# Design review: an antibody Fv against a Bacillota DUF2262 domain protein

Target, a DUF2262 domain-containing protein from Bacillota (possibly one domain of it): MNLRYVKGSYIDEIPVEGRPVLFVLEGLEEGRCKEAKTYSEAVWEWILSHRLRVMAHAPLLAKFKNERWRNDGEPEITADQIRAYLERINSVYVTYNGDFDVFFATNEIFGDYAIVITMSRDYQFKGLRLL

Starting antibody Fv, heavy chain (HC) and light chain (LC): VH: DVQLQESGPSLVKPSQTLSLTCSVTGDSVTSDFWSWIRKFPGNRLEYMGYVALDGSTVYNPSLKSRISITRDTSKNQYYLDLNSVTTEDTATYYCANDLLDYWGQGTLVTVSA VL: DIVLTQSPATLSVTPGNSVSLSCRASQSVFNFLHWYQQKSHESPRLLIKFANQLVSGIPSRFSGSGSGTDFTLSINSVETEDFGMYFCQQARTELYTFGGGTKLEIK

The predicted pose of the binder on its target:
Amino acid sequence: MNLRYVKGSYIDEIPVEGRPVLFVLEGLEEGRCKEAKTYSEAVWEWILSHRLRVMAHAPLLAKFKNERWRNDGEPEITADQIRAYLERINSVYVTYNGDFDVFFATNEIFGDYAIVITMSRDYQFKGLRLL
Amino acid sequence: DVQLQESGPSLVKPSQTLSLTCSVTGDSVTSDFWSWIRKFPGNRLEYMGYVALDGSTVYNPSLKSRISITRDTSKNQYYLDLNSVTTEDTATYYCANDLLDYWGQGTLVTVSA
Amino acid sequence: DIVLTQSPATLSVTPGNSVSLSCRASQSVFNFLHWYQQKSHESPRLLIKFANQLVSGIPSRFSGSGSGTDFTLSINSVETEDFGMYFCQQARTELYTFGGGTKLEIK
């Protein structure tokens, strides 16, 4: 990672399969680049190495889409189809020693909203929302 | 607080299937990842695998097609089936949550003729 | 597989003295390293999570340090209830692995 401090945050764009993933670390003051790098690389590695812990929420999202967000004439979506969206991370927002959010683009299945999965500093699921 | 309790036979014959149940209280079996771990004679611990929130599974490659981890959400239980056991499968078997901060008491399973 | 090597295999200590237990990973596990105590006929008990975070309810004489490949569990002023097995465990990968353990015994 090559984090740069910009307006209160450490920021990098990480290439994944030819697409940039925005990574933002907040809550750590300027001039602590080594700490920012070490912390951010651990969070990023956890996300990459534990994808099932992120994707396991696909059945809940499929249920929500089918019950609350389905347009007239739109076929039902399966958990496997939702899981395909959860394979492509759009951005990650991390609070130093706090929660982190993983954002996924949904190709408009939830309008302009992204799927956001929030994890605790101990890598435990905290919540799922649309933003 | 989460509580886990293993149950099942303590003696299994070679070539048979070892079947264990983990009963979970204080949390839903659908709210975490649930693990099986075993400890061999001589204090070697082996992580066997887990069942995820959505029912999908990940297994230790050393156990391959012999292992199955399943769950019953209505009973709030999850299960270990280990096929074609040998005496080398003699161990204390533990169920645990994902972080491995909650463990069952363990159950010794002996594989013997 | 990530192999965890614990040393020494056995550590004899007089109560009141301090000790350090080593865990070395075959490749970096970042801070995804946990420490457990297991006494005879008991289940493993989590002591330290994520290399250095003391678990609630664990005495403050226990501490953890290290990152990457080299980790240490320290016990300041060992008490008689501390004797037993100590294991490290990595959680960098989906399939966790454990070290071979260190037996802490009375000298």

Every structure and every verdict below is computed, not measured. Residues are numbered sequentially along each chain, and any residue not marked HC or LC belongs to the target.

## The site

The antibody sits on a mostly helical surface. One helical stretch supplies E41, A42, E45, W46 and S49. Another runs from R51 through P59, presenting L52, R53, A56 and H57. R83 lies on a further helix, while H50 and the R121 to Q124 stretch are in loops. The surface is mixed: greasy patches, two acids at E41 and E45, several arginines, and an acidic and aromatic pair at D122 and Y123.

In the starting model, HC F33 and HC Y50 pack on L52, and HC L53 and HC D54 cover A56. HC D98 forms a salt bridge with R53. On the other side, LC F30 and LC F32 lie against the E41 to W46 helix, LC F50 packs on D122 and Y123, LC K49 pairs with D122, and LC R92 pairs with E45. LC Y96 hydrogen-bonds to R53. This design is the first incumbent.

## HC D54I with LC E94Y

Binding with HC D54I and LC E94Y worsens by a wide margin, the model predicts, so the incumbent stays. HC D54, in CDR-H2, packs on A56 and P59. LC E94, in CDR-L3, sits loosely near S49, H50, L52 and R53. With both edits, the model no longer settles on a reliable arrangement. Each edit removes an acid from a surface that carries several arginines, which may be part of the cost, but the two effects cannot be separated.

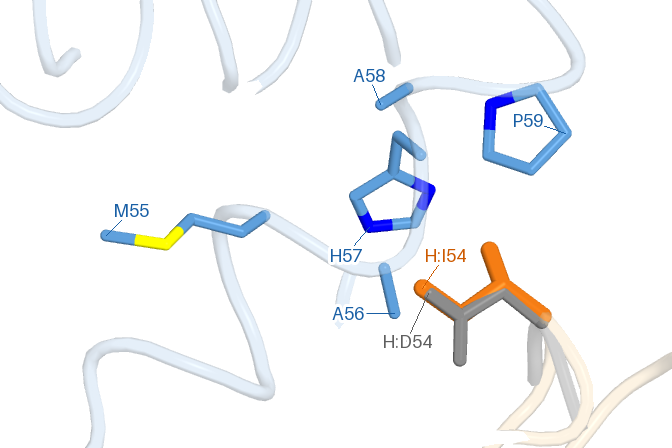
HC D54I near target residues M55, A56, H57, A58 and P59, with the old side chain gray, the new one orange and the target blue, the variant being laid onto the earlier design's pose. Only one of the repeated predictions is pictured each time, with dashes for its possible hydrogen bonds; a bond that most other predictions lack is treated as absent in the text.

## HC L53I with LC F50N

Carrying HC L53I and LC F50N, the binder is probably a much weaker binder than the running best, and the incumbent stays. HC L53 packs on A56 from CDR-H2, and LC F50 packs on D122 and Y123 from CDR-L2. The candidate yields no dependable pose, so neither new contact can be read. Isoleucine is a mild change. Asparagine gives up an aromatic ring beside Y123, which is the likelier source of trouble, though the pairing leaves that open.

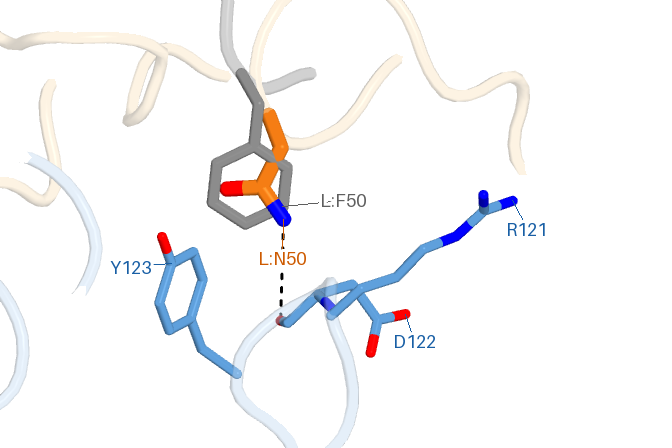
LC F50N beside target residues R121, D122 and Y123.

## HC S56R with HC L99Y

Per the model, binding after HC S56R and HC L99Y, relative to the running best, moves upward, and this candidate becomes the incumbent. HC S56, in CDR-H2, only grazes L52; R56 packs on L52 and R83, despite sitting close to R83's like charge. HC L99, in CDR-H3, has slight contact with Q124; the Y99 side chain packs there and hydrogen-bonds to the backbone of Y123. HC F33 shifts its packing from L52 to A56, and LC E94 now packs on H50. Tyrosine's mix of ring and polar group plausibly suits this loop, but the gain belongs to the pair.

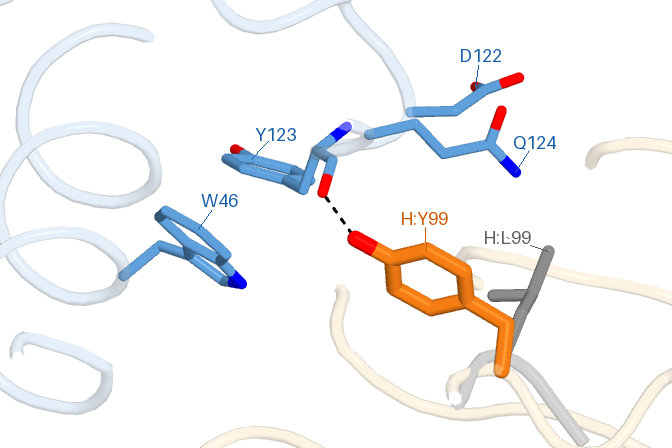
HC L99Y beside target residues W46, D122, Y123 and Q124.

## HC Y99P with LC E94K

If the binder takes on HC Y99P and LC E94K, its engagement with the target will likely be severely impaired; the incumbent stays. HC Y99 brings its hydrogen bond to the Y123 backbone and its packing on Q124, and LC E94 packs on H50. No trustworthy pose emerges with the edits in place. Proline has no side-chain polar group to replace tyrosine's hydrogen bond, a probable loss. The charge reversal at LC 94 may also contribute.

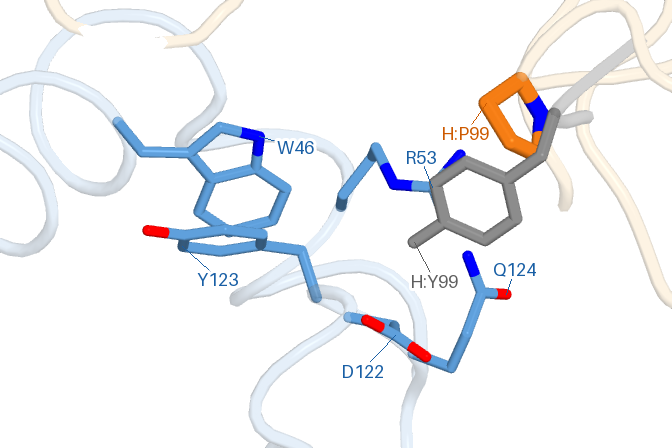
HC Y99P near target residues W46, R53, D122, Y123 and Q124.

## HC Y99I with LC F50Y

Binding with HC Y99I and LC F50Y worsens greatly, by prediction, and the incumbent is unchanged. Here the contacts can be compared. HC I99 loses the hydrogen bond to the Y123 backbone and keeps only a faint touch on Q124. LC Y50 still packs on D122 and Y123 and adds a side-chain hydrogen bond to the D122 backbone. Since the light-chain contacts look intact, the loss of tyrosine's polar group at HC 99 is the more likely cause, though not an isolated one.

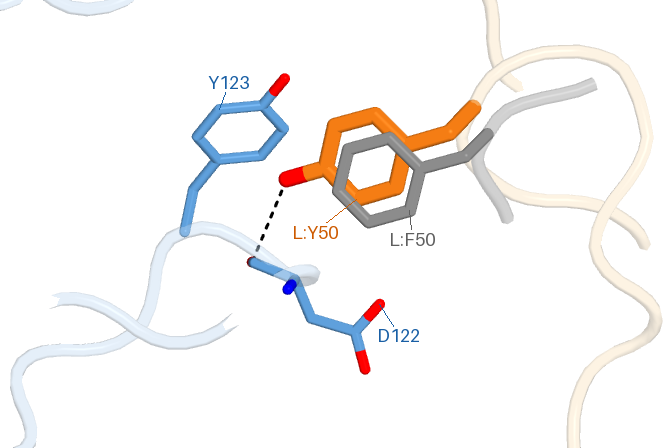
LC F50Y beside target residues D122 and Y123.

## HC Y50R with LC R92K

Carrying HC Y50R and LC R92K, the binder is probably no different a binder from the running best, so the incumbent is kept. The model reaches that level in a different pose. HC Y50 had packed on L52; R50 instead lies near the like charge of R129. LC R92 had packed on E45 and formed a salt bridge with it; K92 makes a backbone hydrogen bond to R129. Because the whole arrangement changes, the contacts do not show what either edit would do at the original site.

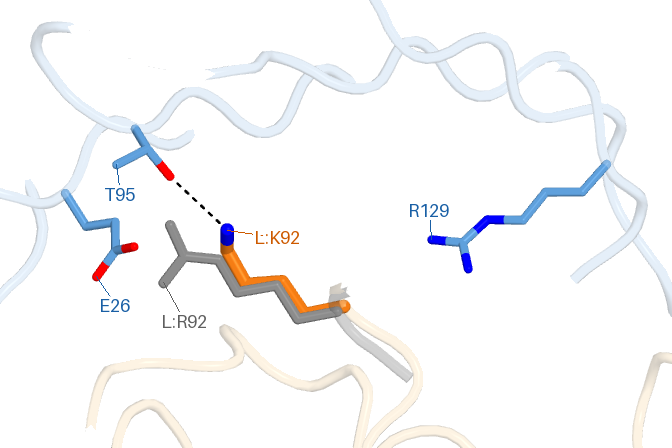
LC R92K near target residues E26, T95 and R129, with the old binder laid onto the new pose.

## LC K49Y with LC Q53H

Per the model, binding after LC K49Y and LC Q53H, relative to the running best, moves sharply downward, and the incumbent stays. LC K49 is a framework residue whose salt bridge reaches D122; Y49 barely meets that residue. LC Q53, in CDR-L2, starts with a marginal contact to D122, and H53 has no lasting one. HC F33 regains packing on L52, which evidently does not compensate. Replacing lysine's positive charge with a neutral ring probably hurts beside an acid.

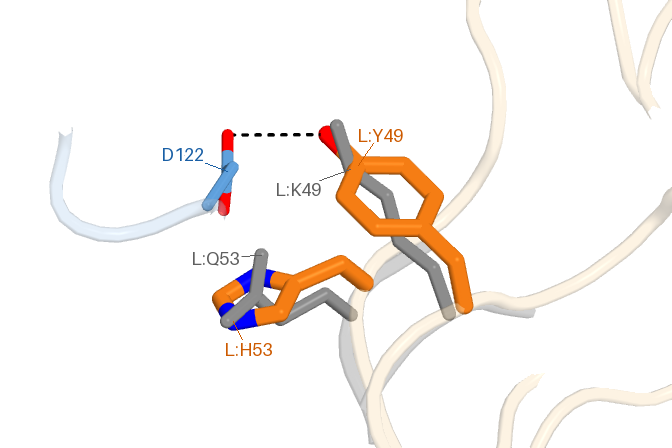
LC K49Y and LC Q53H near target residue D122.

## LC V55E with LC A91S

If the binder takes on LC V55E and LC A91S, its engagement with the target will likely be enhanced, and the candidate becomes the incumbent. The contacts offer little explanation. LC 55, in CDR-L2, has no stable target contact before or after. LC 91, in CDR-L3, makes the same backbone hydrogen bond to H50 with either residue. Elsewhere, HC F33 adds packing on L52 while LC E94 gives up its packing on H50. Neither edit can be credited on its own.

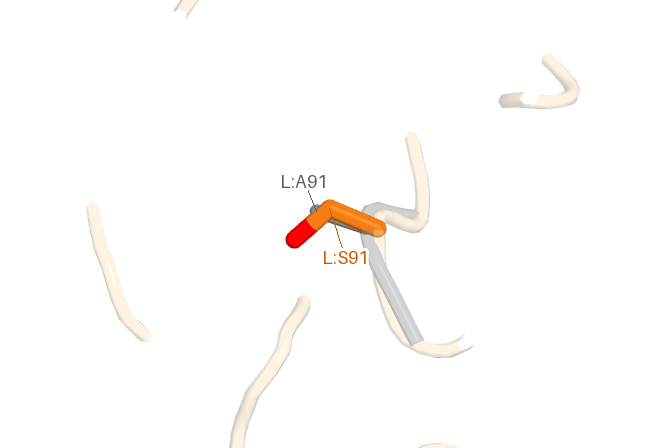
LC A91S, with no target residue close enough to be drawn.

## LC F32G with LC S91R

Binding with LC F32G and LC S91R worsens, with a large predicted drop, and the incumbent holds its place. LC F32, in CDR-L1, packs on A42, W46 and Y123, while LC S91 offers its backbone to H50. The edited complex has no pose worth interpreting. Glycine removes the whole aromatic side chain from a greasy contact, a likely penalty. The much larger, charged residue at LC 91 may add to it.

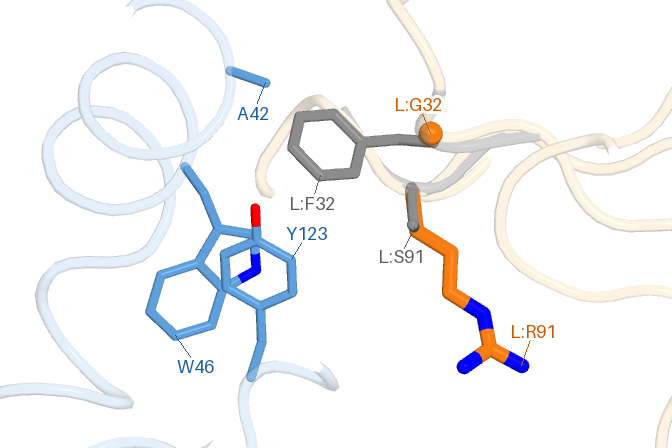
LC F32G and LC S91R near target residues A42, W46 and Y123, with the variant laid onto the earlier design's pose.

## HC D98L with LC F30S

Carrying HC D98L and LC F30S, the binder is probably a far weaker binder than the running best; nothing is carried forward. HC D98, in CDR-H3, holds a salt bridge with R53, and LC F30, in CDR-L1, packs on E41, A42 and E45. The model finds no convincing complex once both change. Leucine cannot pair with R53's charge, which probably matters, but the loss of the LC F30 ring is tangled up in the same result.

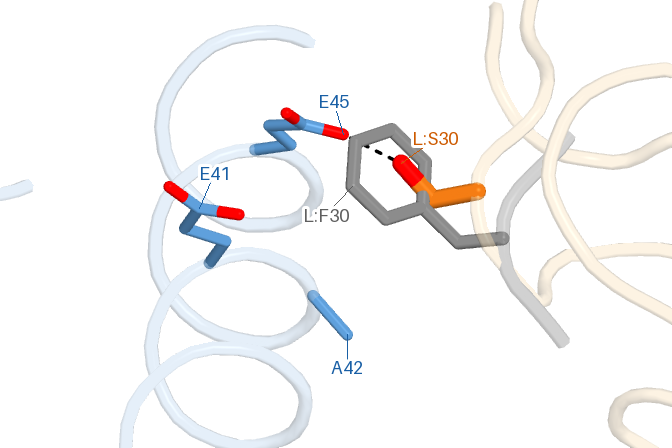
LC F30S beside target residues E41, A42 and E45.

## HC Y99R with LC F32Y

Per the model, binding after HC Y99R and LC F32Y, relative to the running best, moves far downward, leaving the incumbent in place. HC Y99 hydrogen-bonds to the Y123 backbone and packs on Q124; LC F32 packs on A42, W46 and Y123. Neither set of contacts can be traced in the candidate, whose pose is unreliable. Arginine swaps tyrosine's ring for a positive charge, a plausible mismatch here. LC F32Y is a smaller change, and its share is unknown.

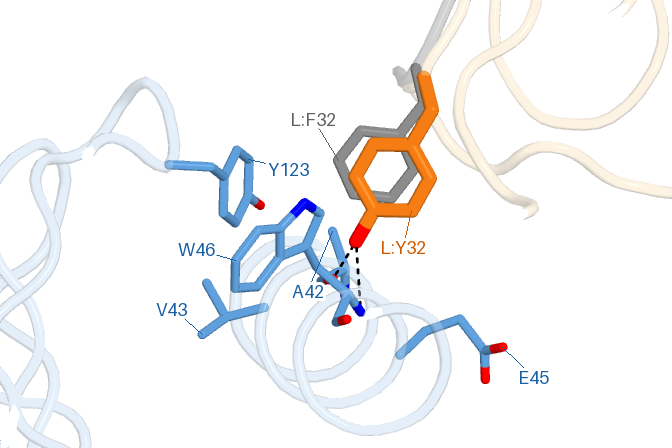
LC F32Y near target residues A42, V43, E45, W46 and Y123.

## HC Y50L with LC R92N

If the binder takes on HC Y50L and LC R92N, its engagement with the target will likely be enhanced, and the candidate becomes the incumbent. Two direct contacts shrink: HC L50 only brushes L52 and R53 where Y50 packed on L52, and LC N92 loses the salt bridge with E45, making a backbone hydrogen bond to S49 instead. Meanwhile LC E94 packs on H50 and L52, and its side chain hydrogen-bonds to the L52 backbone. That stronger role for LC E94 may offset the losses, but the two edits remain unseparated.

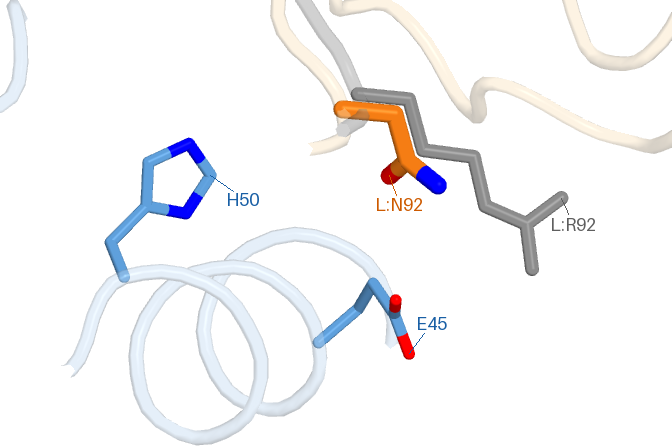
LC R92N near target residues E45 and H50.

## HC R56S with LC N92R

Binding with HC R56S and LC N92R holds at about the predicted level of the incumbent, which is retained. Both positions return to their starting residues. HC S56 gives up packing on L52 and R83, along with the like-charge proximity to R83. LC R92 recovers its packing and salt bridge with E45, while LC E94 loses a hydrogen bond to the R53 backbone. The regained charge pair may balance what is lost, so neither incumbent residue looks indispensable.

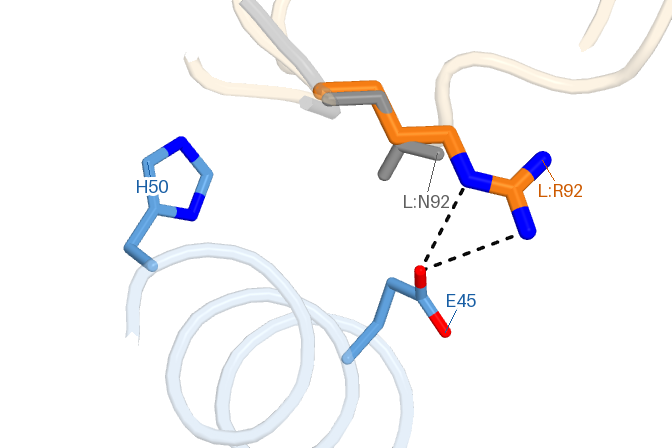
LC N92R near target residues E45 and H50.

## HC F33Y with HC V58G

Carrying HC F33Y and HC V58G, the binder is probably a weaker binder than the running best, and the incumbent stays. HC F33, in CDR-H1, packs on L52, R53 and A56. Y33 keeps only the packing on R53 and gains a side-chain hydrogen bond to the L52 backbone. HC 58, in CDR-H2, is just within reach of L52 either way, and HC L53 loses its packing on H57. The new polar contact probably does not repay the lost greasy ones, although HC V58G may play a part.

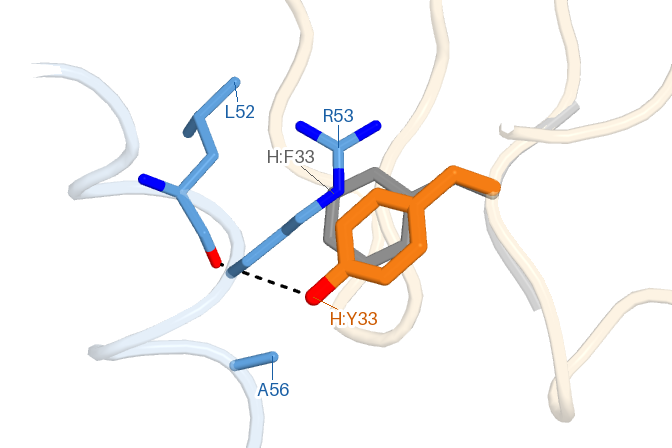
HC F33Y beside target residues L52, R53 and A56.

## HC F33H with HC D54Y

Per the model, binding after HC F33H and HC D54Y, relative to the running best, moves steeply downward; the incumbent is untouched. In the incumbent, HC F33 covers L52, R53 and A56, while HC D54 packs on A56 and P59 and forms a salt bridge with R83. The candidate has no pose firm enough to show replacements. Tyrosine cannot supply the negative charge that pairs with R83, a likely cost, but the change at HC 33 could matter as much.

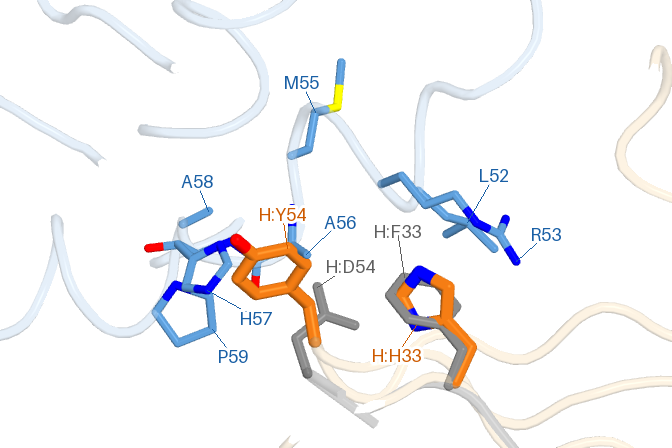
HC F33H and HC D54Y near target residues L52, R53, M55, A56, H57, A58 and P59, with the variant laid onto the earlier design's pose.

## LC E94S with LC Y96F

If the binder takes on LC E94S and LC Y96F, its engagement with the target will likely be badly impaired, and the incumbent stays. LC E94 packs on H50 and L52, hydrogen-bonds to the backbones of L52 and R53, and forms a salt bridge with R53. S94 keeps only hydrogen bonds, to the S49 backbone and to R53. LC Y96 hydrogen-bonds to R53, whereas F96 scarcely meets it. Both edits remove polar or charged character facing R53, which probably explains much of the drop.

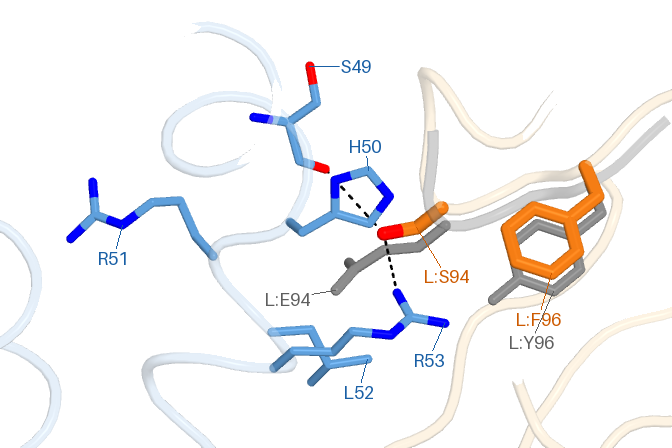
LC E94S and LC Y96F near target residues S49, H50, R51, L52 and R53.

## HC D98E with LC N92R

Binding with HC D98E and LC N92R holds, according to the model, and the incumbent is retained. HC E98 keeps the salt bridge with R53. LC R92 restores the packing and salt bridge with E45 and keeps the backbone hydrogen bond to S49. HC D32 gains a salt bridge with R53, but LC E94 loses its own, and LC Y96 loses its hydrogen bond there. Preserving the acid at HC 98 probably helps the candidate keep pace.

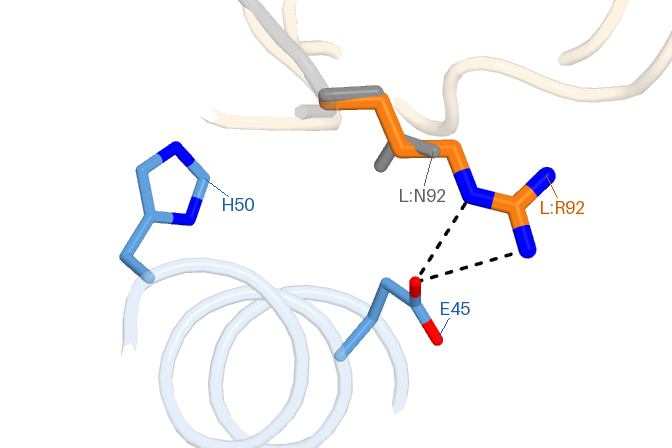
LC N92R near target residues E45 and H50.

## The resulting design

The best design overall is the incumbent established by HC Y50L with LC R92N. It also carries HC S56R, HC L99Y, LC V55E and LC A91S, and is predicted to bind far better than the starting antibody.

Final antibody Fv, HC and LC: VH: DVQLQESGPSLVKPSQTLSLTCSVTGDSVTSDFWSWIRKFPGNRLEYMGLVALDGRTVYNPSLKSRISITRDTSKNQYYLDLNSVTTEDTATYYCANDYLDYWGQGTLVTVSA VL: DIVLTQSPATLSVTPGNSVSLSCRASQSVFNFLHWYQQKSHESPRLLIKFANQLESGIPSRFSGSGSGTDFTLSINSVETEDFGMYFCQQSNTELYTFGGGTKLEIK

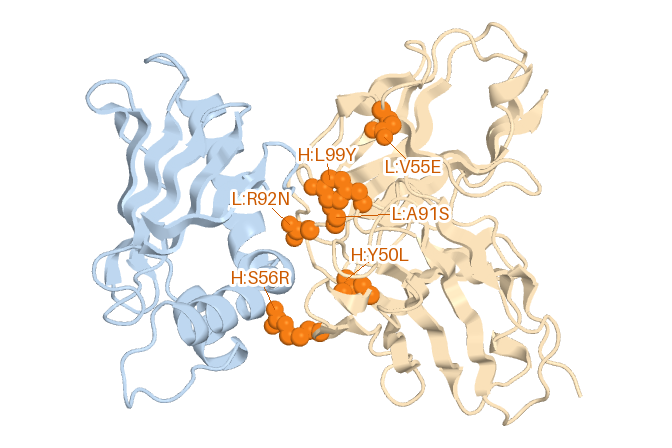
The whole final complex, with the target pale blue, the binder pale orange and the side chains that differ from the start shown as orange spheres.

## What this target wants from a binder

The predictions favor acids around the arginines. R53 is the hub: HC 98 should stay acidic, with aspartate and glutamate both tolerated, and LC E94 and LC Y96 add polar contacts. HC D54 faces R83 and is best left acidic. Every loss of charge at HC 54, HC 98 or LC 94 accompanies a large predicted drop, though always alongside another edit.

They also favor aromatic rings over the greasy patches: phenylalanine at HC 33 for L52 and A56, at LC 32 for A42 and W46, and at LC 30 and LC 50 near their neighboring surfaces. LC F50Y keeps its contacts, so tyrosine there remains unresolved. At HC 99, tyrosine is the safest choice; proline, isoleucine and arginine all coincide with large losses. Lysine at LC 49 suits D122.

HC 50, HC 56 and LC 92 look more forgiving. Arginine at LC 92 can engage E45, yet asparagine also works in the final setting. LC V55E and LC A91S are worth keeping together, since their benefit is unexplained by contacts. Above all, the predictions advise against stripping acids from the R53 and R83 side or rings from the greasy patches.